# Minibinder design against a speckle-type POZ protein B-like target

The target is speckle-type POZ protein B-like from *Daphnia pulicaria*, possibly a single domain of it.

Target sequence: MTKKFFLNAPLSLEIEQLITTDLSGGGKLPTAANSPEKPFSNSNQLAFAGMENIFETMKFADITLYVCGCQFRAHKIILATRSPFFAAMFQYQTEDYFSEPVEIEDVEPLVFREILHFISTGRLSESEMKSTMPFEILKVAAKYLLDQLKMECETQLIHRISADNCMQLLFFTEENHSAFYLKKYAIQFFRNFSSEVMATEAWEKVERDHPKLCLTTLKKIVETR

Starting binder: MKKKMKLKLKTKDGKLVAESDYIEIDDDDDDDLLALARYIRSLFGKDGKGSYVEIREKDDDDN

Folding the sequences together gives this model.
């Protein structure tokens, strides 16, 4: 049996028909709210709400991923539609062995959990995270071609720029060239607050360990914008 | 009754964008049916115009 569900159709009606005719041999209709859909904001909210429920329950997960011996369950169709990295991976594994476990290398399990959460829900979790977590997520998001997640991590880091962390951020952007917006805003912060930044322990540490970075940063004050 | 279903996300022209593996659905379980409806709804993200989801039950002749 094959059934089609179209983006433009009233989703509640088509889902109700699915429940009553093709998959429900005598089950009751769900009591979920049959609220009228708003044309533009309700569709996006309903999509994210459904994805959070699926991510939290692991309902209908069809792939297992191993990260440093930790097991993660996920949804192939969600991964492939939202990450060109996973889309390409599954193209090479479109044979009869879709259910085989996949090893993920060079990623911390807690970082990978946040990646999956974002892929599934469009949001990072609000759970307590290490202060280094946005840096780790940004590096992995670049690897997995998750541009929106990368920008979200850069935005969080930009909002937290201070005199105490400015040089740490600039050093990070020298090692991670994909963090373009973070670099731009950290340089701008340094131009505006150079005296405060240079008075910090972070500056002294970078001056000892990476004096060339301090020199090139100071040159940014004199250069054209 | 428990059934095995495959989901396929397709473009307007019917080209495959992505597919699931076979998933098990108990059509006597209202929570499973509601979860399936929410799952299908979630696949209509912001990415493509005219996209649709195709659901296929596994036939006895399928491996």
């Amino acid at each position: 049996m094959t059934k089609k569900f179209f983006l433009n159709a009233p989703l509640s009606l088509e889902i109700e028909q699915l429940i009553t005719t093709d998959l429900s041999g005598g089950g009751k209709l769900p009591t979920a709210a049959n609220s009228p859909e708003k044309p533009f904001s309700n569709s996006n909210q309903l999509a994210f709400a459904g994805m959070e429920n699926i991510f939290e329950t692991m309902k209908f997960a069809d792939i297992t991923l191993y990260v440093c011996g930790c097991q993660f369950r996920a949804h192939k169709i969600i991964l492939a539609t939202r990450s060109p990295f996973f889309a390409a991976m599954f193209q090479y594994q479109t044979e009869d062995y879709f259910s085989e476990p996949v090893e993920i290398e060079d990623v911390e399990p807690l970082v990978f959990r946040e990646i999956l959460h974002f892929i599934s829900t469009g949001r990072l979790s609000e759970s307590e995270m290490k202060s280094t977590m946005p840096f780790e997520i940004l590096k992995v998001a670049a690897k997995y071609l998750l541009d929106q997640l990368k920008m979200e991590c850069e935005t969080q880091l930009i909002h937290r720029i201070s005199a105490d962390n400015c040089m740490q951020l600039l050093f990070f952007t020298e090692e991670n060239h994909s963090a373009f917006y973070l670099k731009k805003y950290a340089i701008q912060f340094f131009r505006n607050f150079s005296s405060e930044v240079m008075a910090t322990e972070a500056w002294e540490k970078v001056e000892r360990d990476h004096p060339k970075l301090c020199l090139t940063t100071l040159k940014k004050i004199v250069e054209t914008r | 009754m428990k059934k095995k279903m495959k989901l396929k996300l397709k473009t307007k022209d019917g080209k495959l964008v992505a597919e699931s593996d076979y998933i098990e659905i108990d059509d006597d379980d209202d929570d499973d049916l509601l979860a399936l409806a929410r799952y299908i709804r979630s696949l209509f993200g912001k990415d493509g115009k005219g996209s649709y989801v195709e659901i296929r039950e596994k036939d006895d002749d399928d491996n």

All structures and binding outcomes here are computed predictions, not measurements.

## 1. F44L

Binder F44, in the helix, rests against target F6, L7 and L11. In silico, the F44L variant's affinity declines relative to the starting design, which remains the incumbent. Leucine keeps only the L7 contact, so it is probably too small to cover this hydrophobic patch.

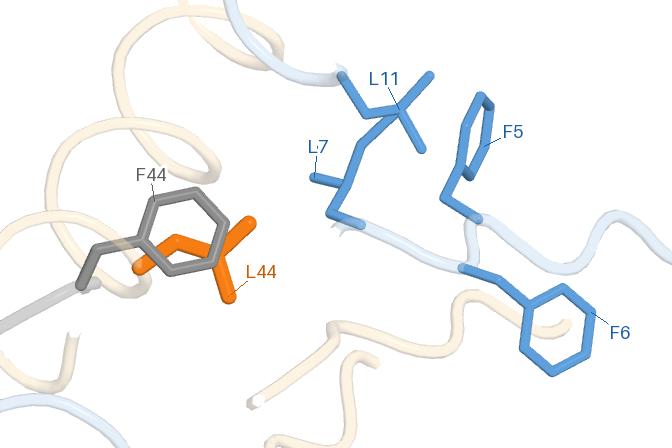
F44L beside target F5, F6, L7 and L11, with the old side chain gray, the new one orange and target residues blue. Dashes in these pictures mark polar contacts in a single prediction; only those that persist from model to model count as bonds in the text.

## 2. K8L/K49Q/V53N

Binder K8 grazes target I77, binder K49 grazes target L7, and binder V53 forms a backbone hydrogen bond with target F5. The replacements render the binder much less sticky in the model, and the incumbent stays. No reliable pose emerges. Asparagine favors strands less than valine does and may upset the backbone pairing, but its effect is not isolated.

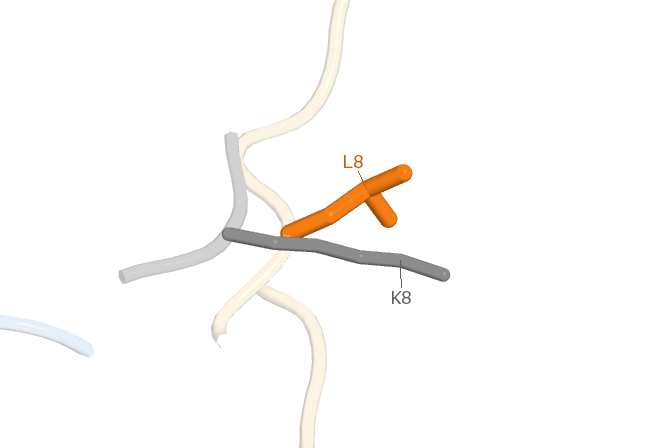
K8L overlaid on the earlier pose, with no target residue near enough to draw.

## 3. Y52L

Binder Y52, in the fourth strand, lies against target K4 and F6. The predicted binding call for Y52L is weaker than the incumbent, so it is dropped. The variant cannot be placed with confidence. A flat ring likely covers the lysine's aliphatic stem and the phenylalanine better than leucine can.

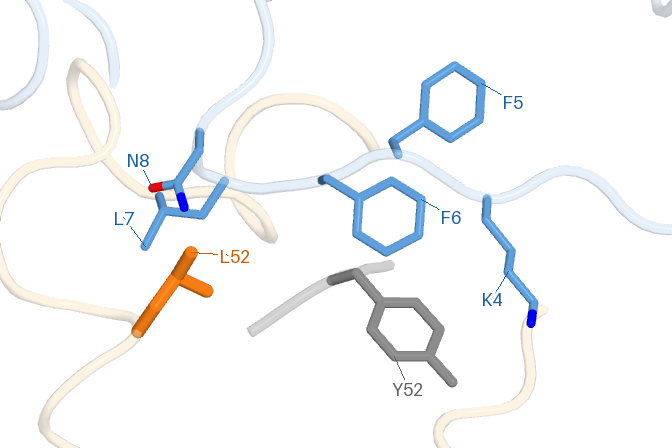
Y52L overlaid on the earlier pose, near target K4, F5, F6 and L7.

## 4. I55D

Binder I55 pairs its backbone with target K3 and sets its side chain against target F5. The I55D variant's predicted affinity sinks far below the incumbent's, and it is discarded. The binding mode becomes uncertain. Aspartate is a poor strand former and would put a charge against an aromatic ring, either of which could loosen the pairing.

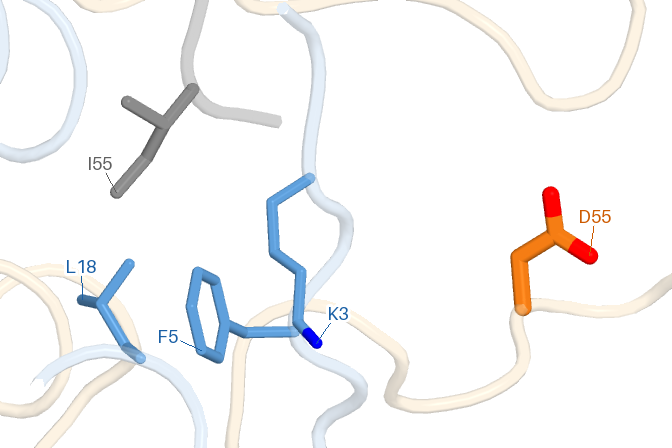
I55D overlaid on the earlier pose, with target K3, F5 and L18.

## 5. D47T

Binder D47 sits in a loop with no consistent target contact. If the binder acquires D47T, the complex is expected to be less stable, so the incumbent stands. Threonine only brushes target L7, which does not explain the decline.

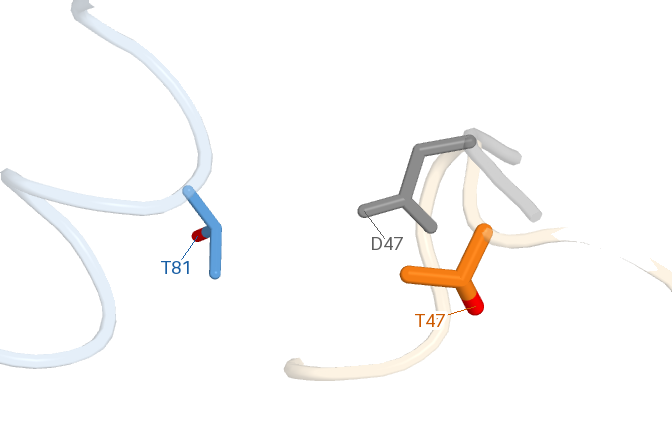
D47T with target T81.

## 6. K8I/S20K/S51M

All three binder positions make marginal contacts: K8 with target I77, S20 with target D62 and I77, and S51 with target F6 and L7. Given these replacements, the variant is expected to fall far short of the incumbent and is rejected. It has no dependable pose, and the faint original contacts do not reveal which change is responsible.

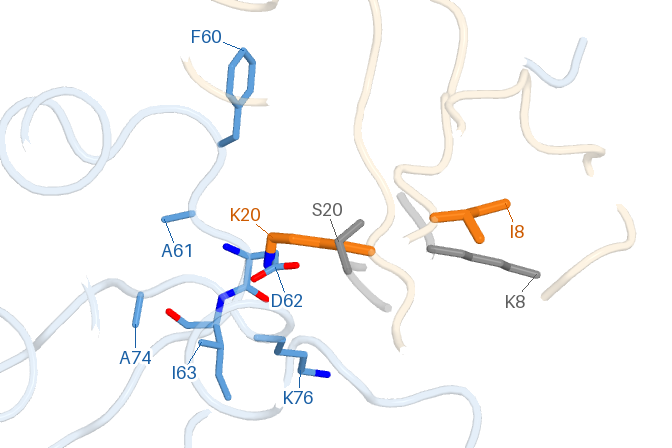
S20K and K8I overlaid on the earlier pose, near target F60, D62 and K76.

## 7. D21N

Binder D21, in a loop, lies against target D62 and hydrogen-bonds to it through its own backbone. In silico, affinity improves, and D21N becomes the incumbent.

The pose shifts. N21 keeps the old contacts and adds hydrogen bonds to target K76 and the backbone of target D62. A neutral amide can donate as well as accept hydrogen bonds, and it plausibly relieves repulsion between the two aspartates.

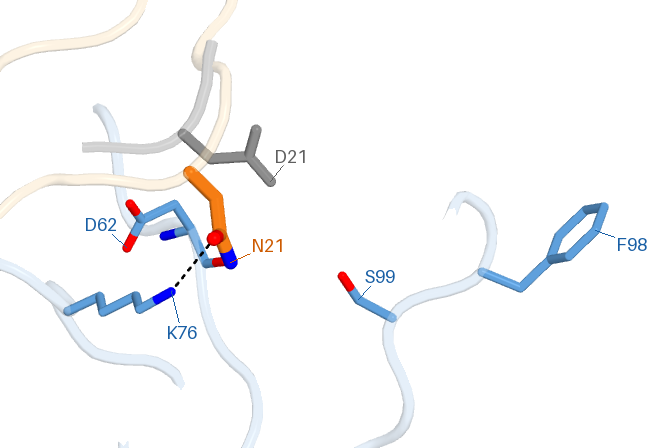
D21N with target D62, K76, F98 and S99.

## 8. E19Q/A35L

Binder E19 lies near the like-charged target E95, while binder A35, in the helix, touches target K59 and F60. E19Q/A35L renders the binder stickier in the model, and both replacements are carried forward.

Q19 lightly contacts target K76, I77 and Q93, and L35 rests on target F60. Removing a repulsive charge or offering the ring more hydrophobic surface could each help, and this variant cannot separate them.

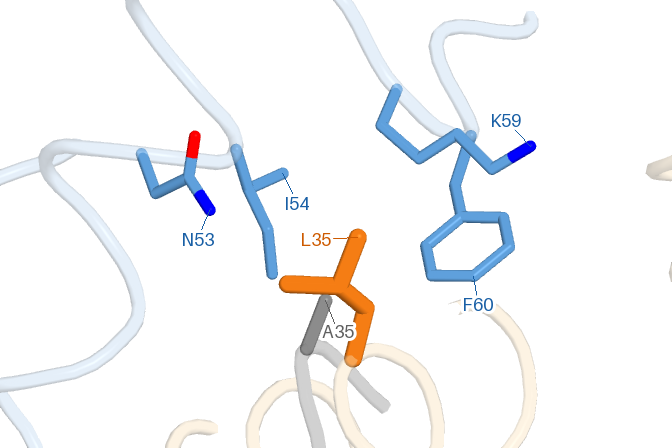
A35L with target N53, I54, K59 and F60.

## 9. Y39H/R41I/S42Y

In the binder's helix, Y39 contacts target I54, F60, H75 and I78, and R41 skims target S12 and L46. Binder S42 touches target M51, and its backbone hydrogen-bonds to target R82. The predicted binding call is an improvement, making this variant the incumbent.

The pose shifts again. H39 meets target M51 and F55 and hydrogen-bonds to the backbone of target S120. I41 settles on target F5 and L7, while Y42 only grazes target F40 and N44. Binder D29 gains a salt bridge with target K59 and contact with F60, and binder D32 reaches target I54. Binder L35, R38 and I40 lose target F60, G50 and F5, respectively.

A smaller, hydrogen-bonding ring at 39 and a hydrophobic side chain at 41 may seat the helix better, though no single replacement can be credited.

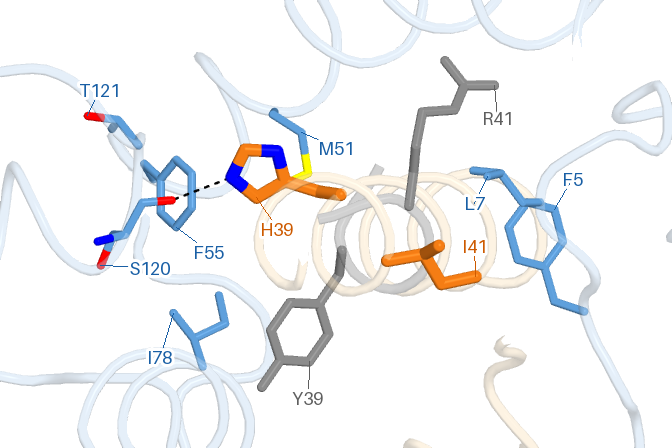
Y39H and R41I, with the old binder overlaid on the new pose, near target F5, L7, M51, F55 and S120.

## 10. R38N

Binder R38 stretches along target F5, S43 and A47. The R38N variant's predicted affinity stays about level with the incumbent's, and it is not adopted. N38 just reaches target S12, and in the shifted pose binder L34, A37 and I41 all lose target F5. The contacts do not explain why this costs so little.

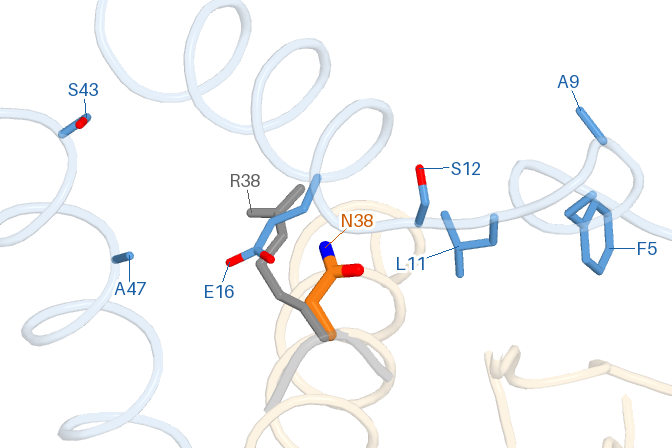
R38N with target F5, S12, S43 and A47.

## 11. L7F/A37L/L43F

Binder L7 brushes target I77, binder A37 sits on target F5, and binder L43 fits against target I78, R82 and S120. With all three replacements, the complex is predicted to be much less stable, and the incumbent is retained.

F7 still only brushes target I77, L37 has no lasting contact, and F43 keeps only target R82. Binder D32 and H39 lose target I54 and F55, despite new contacts from binder D29 and L36. Extra bulk may keep the helix from seating closely, but the individual effects are unresolved.

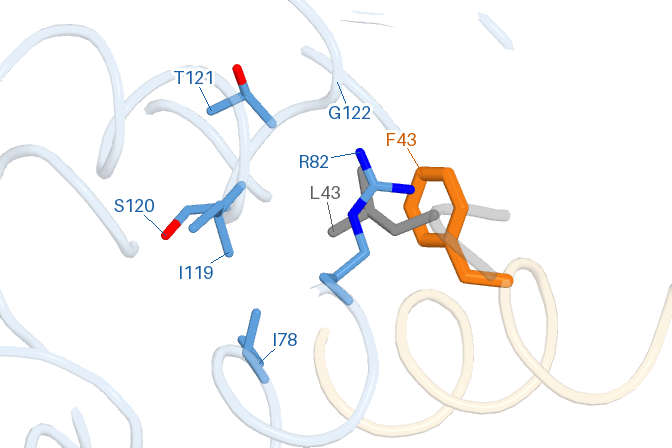
L43F with target I78, R82, S120 and T121.

## 12. N21D/L34R/L43F

Binder N21 hydrogen-bonds to target D62 and K76. Binder L34 lies on target F5, L11 and E14, and binder L43 on target I78, R82 and S120. Given these replacements, the variant is expected to bind far less well than the incumbent and is set aside.

The binder adopts a different pose: D21 and F43 lack steady contacts, and R34 hydrogen-bonds to the backbone of target E207 and R208, outside the original site. A charge at the largely hydrophobic contact of position 34, or crowding at 43, could have displaced it.

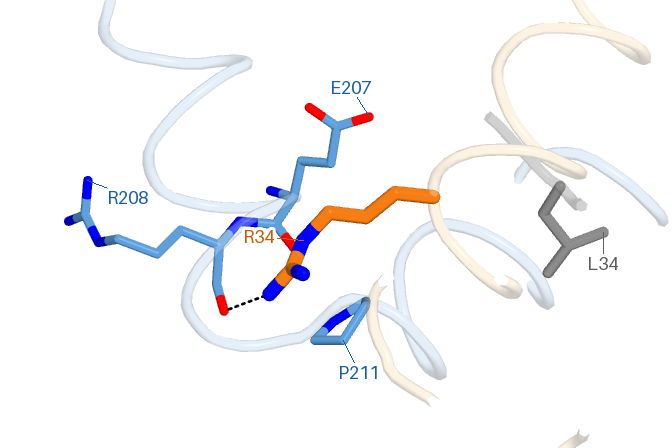
L34R, with the old binder overlaid on the new pose, near target E207, R208 and P211.

## 13. Q19W/A37V/L43D

Binder Q19 grazes target K76 and I77, binder A37 touches target F5, and binder L43 contacts target I78, R82 and S120. In silico, affinity declines, so the incumbent is unchanged.

W19 makes only glancing contacts, and V37 keeps target F5. D43 forms a salt bridge with target R82 but gives up I78 and S120. As the pose shifts, binder L36 gains target I78, while binder A18, D32 and H39 lose target A80, I54 and F55. The new charge pair apparently does not offset the lost packing, though any of the replacements could contribute.

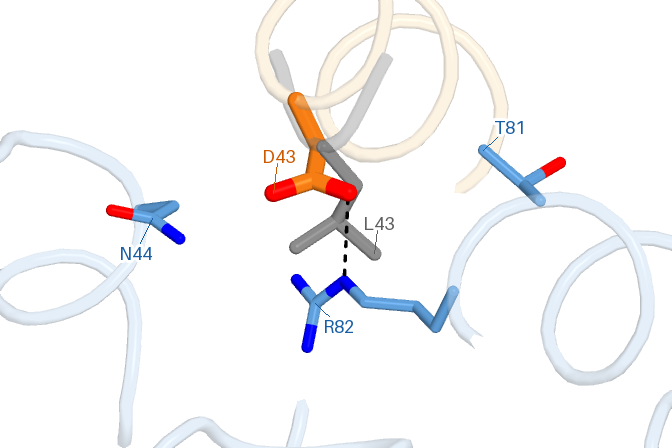
L43D, with the old binder overlaid on the new pose, near target N44, T81 and R82.

## 14. N21D

Binder N21 hydrogen-bonds to target D62 and K76. Restoring aspartate alone renders the binder about as sticky as before in the model, and the incumbent keeps N21.

D21 forms a salt bridge with target K76 but lies near the like charges of target D62 and D96, effects that may cancel. The pose shifts, and binder A37 and I41 lose target F5. Asparagine's advantage in variant 7 thus seems to depend on the rest of the binder, and variant 12's decline more likely involves L34R or L43F.

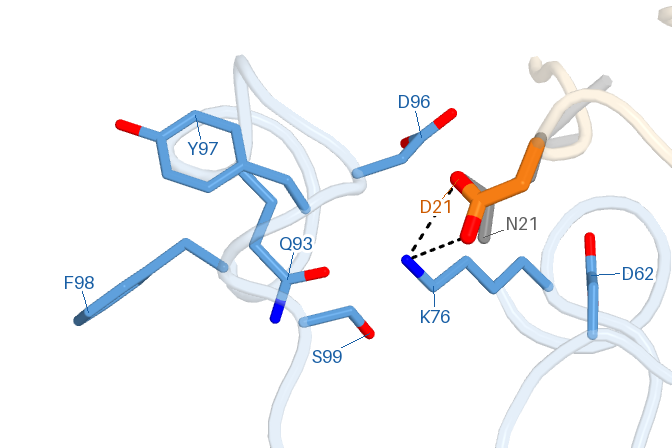
N21D with target D62, K76 and D96.

## 15. L33Y

Binder L33, in the helix, has only a slight contact with target F60. The predicted binding call for L33Y is much weaker, and the incumbent stays. Y33 grazes target L18, and in the shifted pose binder D32, L35 and A37 lose target K59, G50 and F5. The larger, more polar ring probably disturbs how the helix sits.

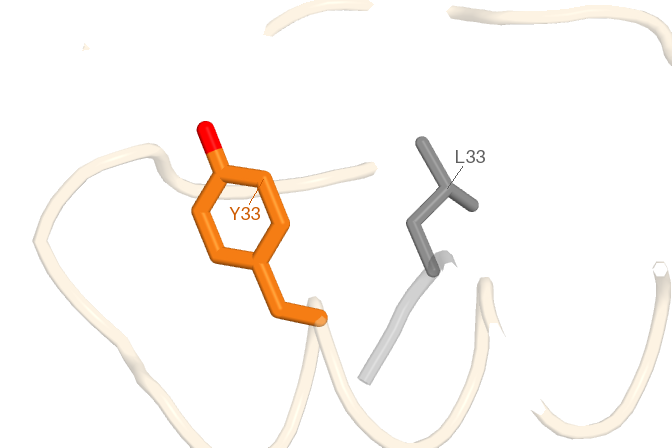
L33Y, with the old binder overlaid on the new pose and no target residue near enough to draw.

## What the target wants

The best design is variant 9, carrying E19Q/D21N/A35L/Y39H/R41I/S42Y. It has a confidently modelled interface and is predicted to bind far better than the starting design.

Final binder: MKKKMKLKLKTKDGKLVAQSNYIEIDDDDDDDLLLLARHIIYLFGKDGKGSYVEIREKDDDDN

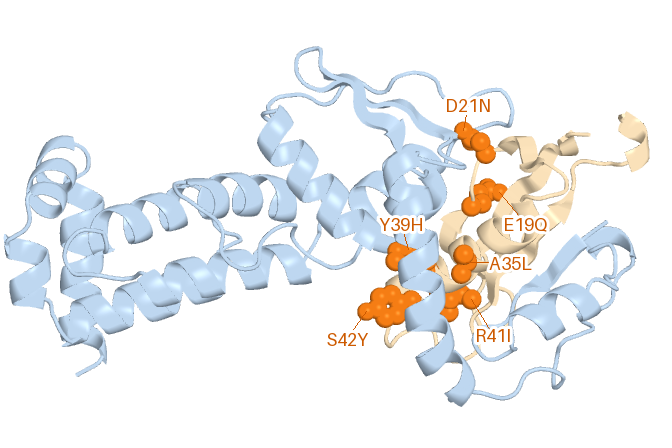
The final complex, with the target pale blue, the binder pale orange and the changed side chains as orange spheres.

The predictions favor a binder strand that pairs with target M1, K3 and F5, using strand-forming residues at 53 and 55 and an aromatic ring at 52 against target K4 and F6.

Along the binder's helix, they favor moderately sized hydrophobic residues: L34, A37 and I41 around target F5, and L43 against target I78 and R82. Phenylalanine at 44 beats leucine in the starting design and ends up against target T81. H39 offers both packing on target M51 and F55 and a hydrogen bond to S120, although support for positions 34, 37, 39, 41 and 43 comes only from combined replacements.

Binder I23, I25 and L36 cover target F60, while the acidic D29 and D32 complement target K59. Beside target D62 and K76, asparagine at 21 does at least as well as aspartate. Position 38 tolerates arginine or asparagine.

The predictions argue against aspartate at 55, leucine in place of the rings at 44 and 52, tyrosine at 33 and threonine at 47. Less certainly, they disfavor charge at 34 and either extra bulk or charge at 43.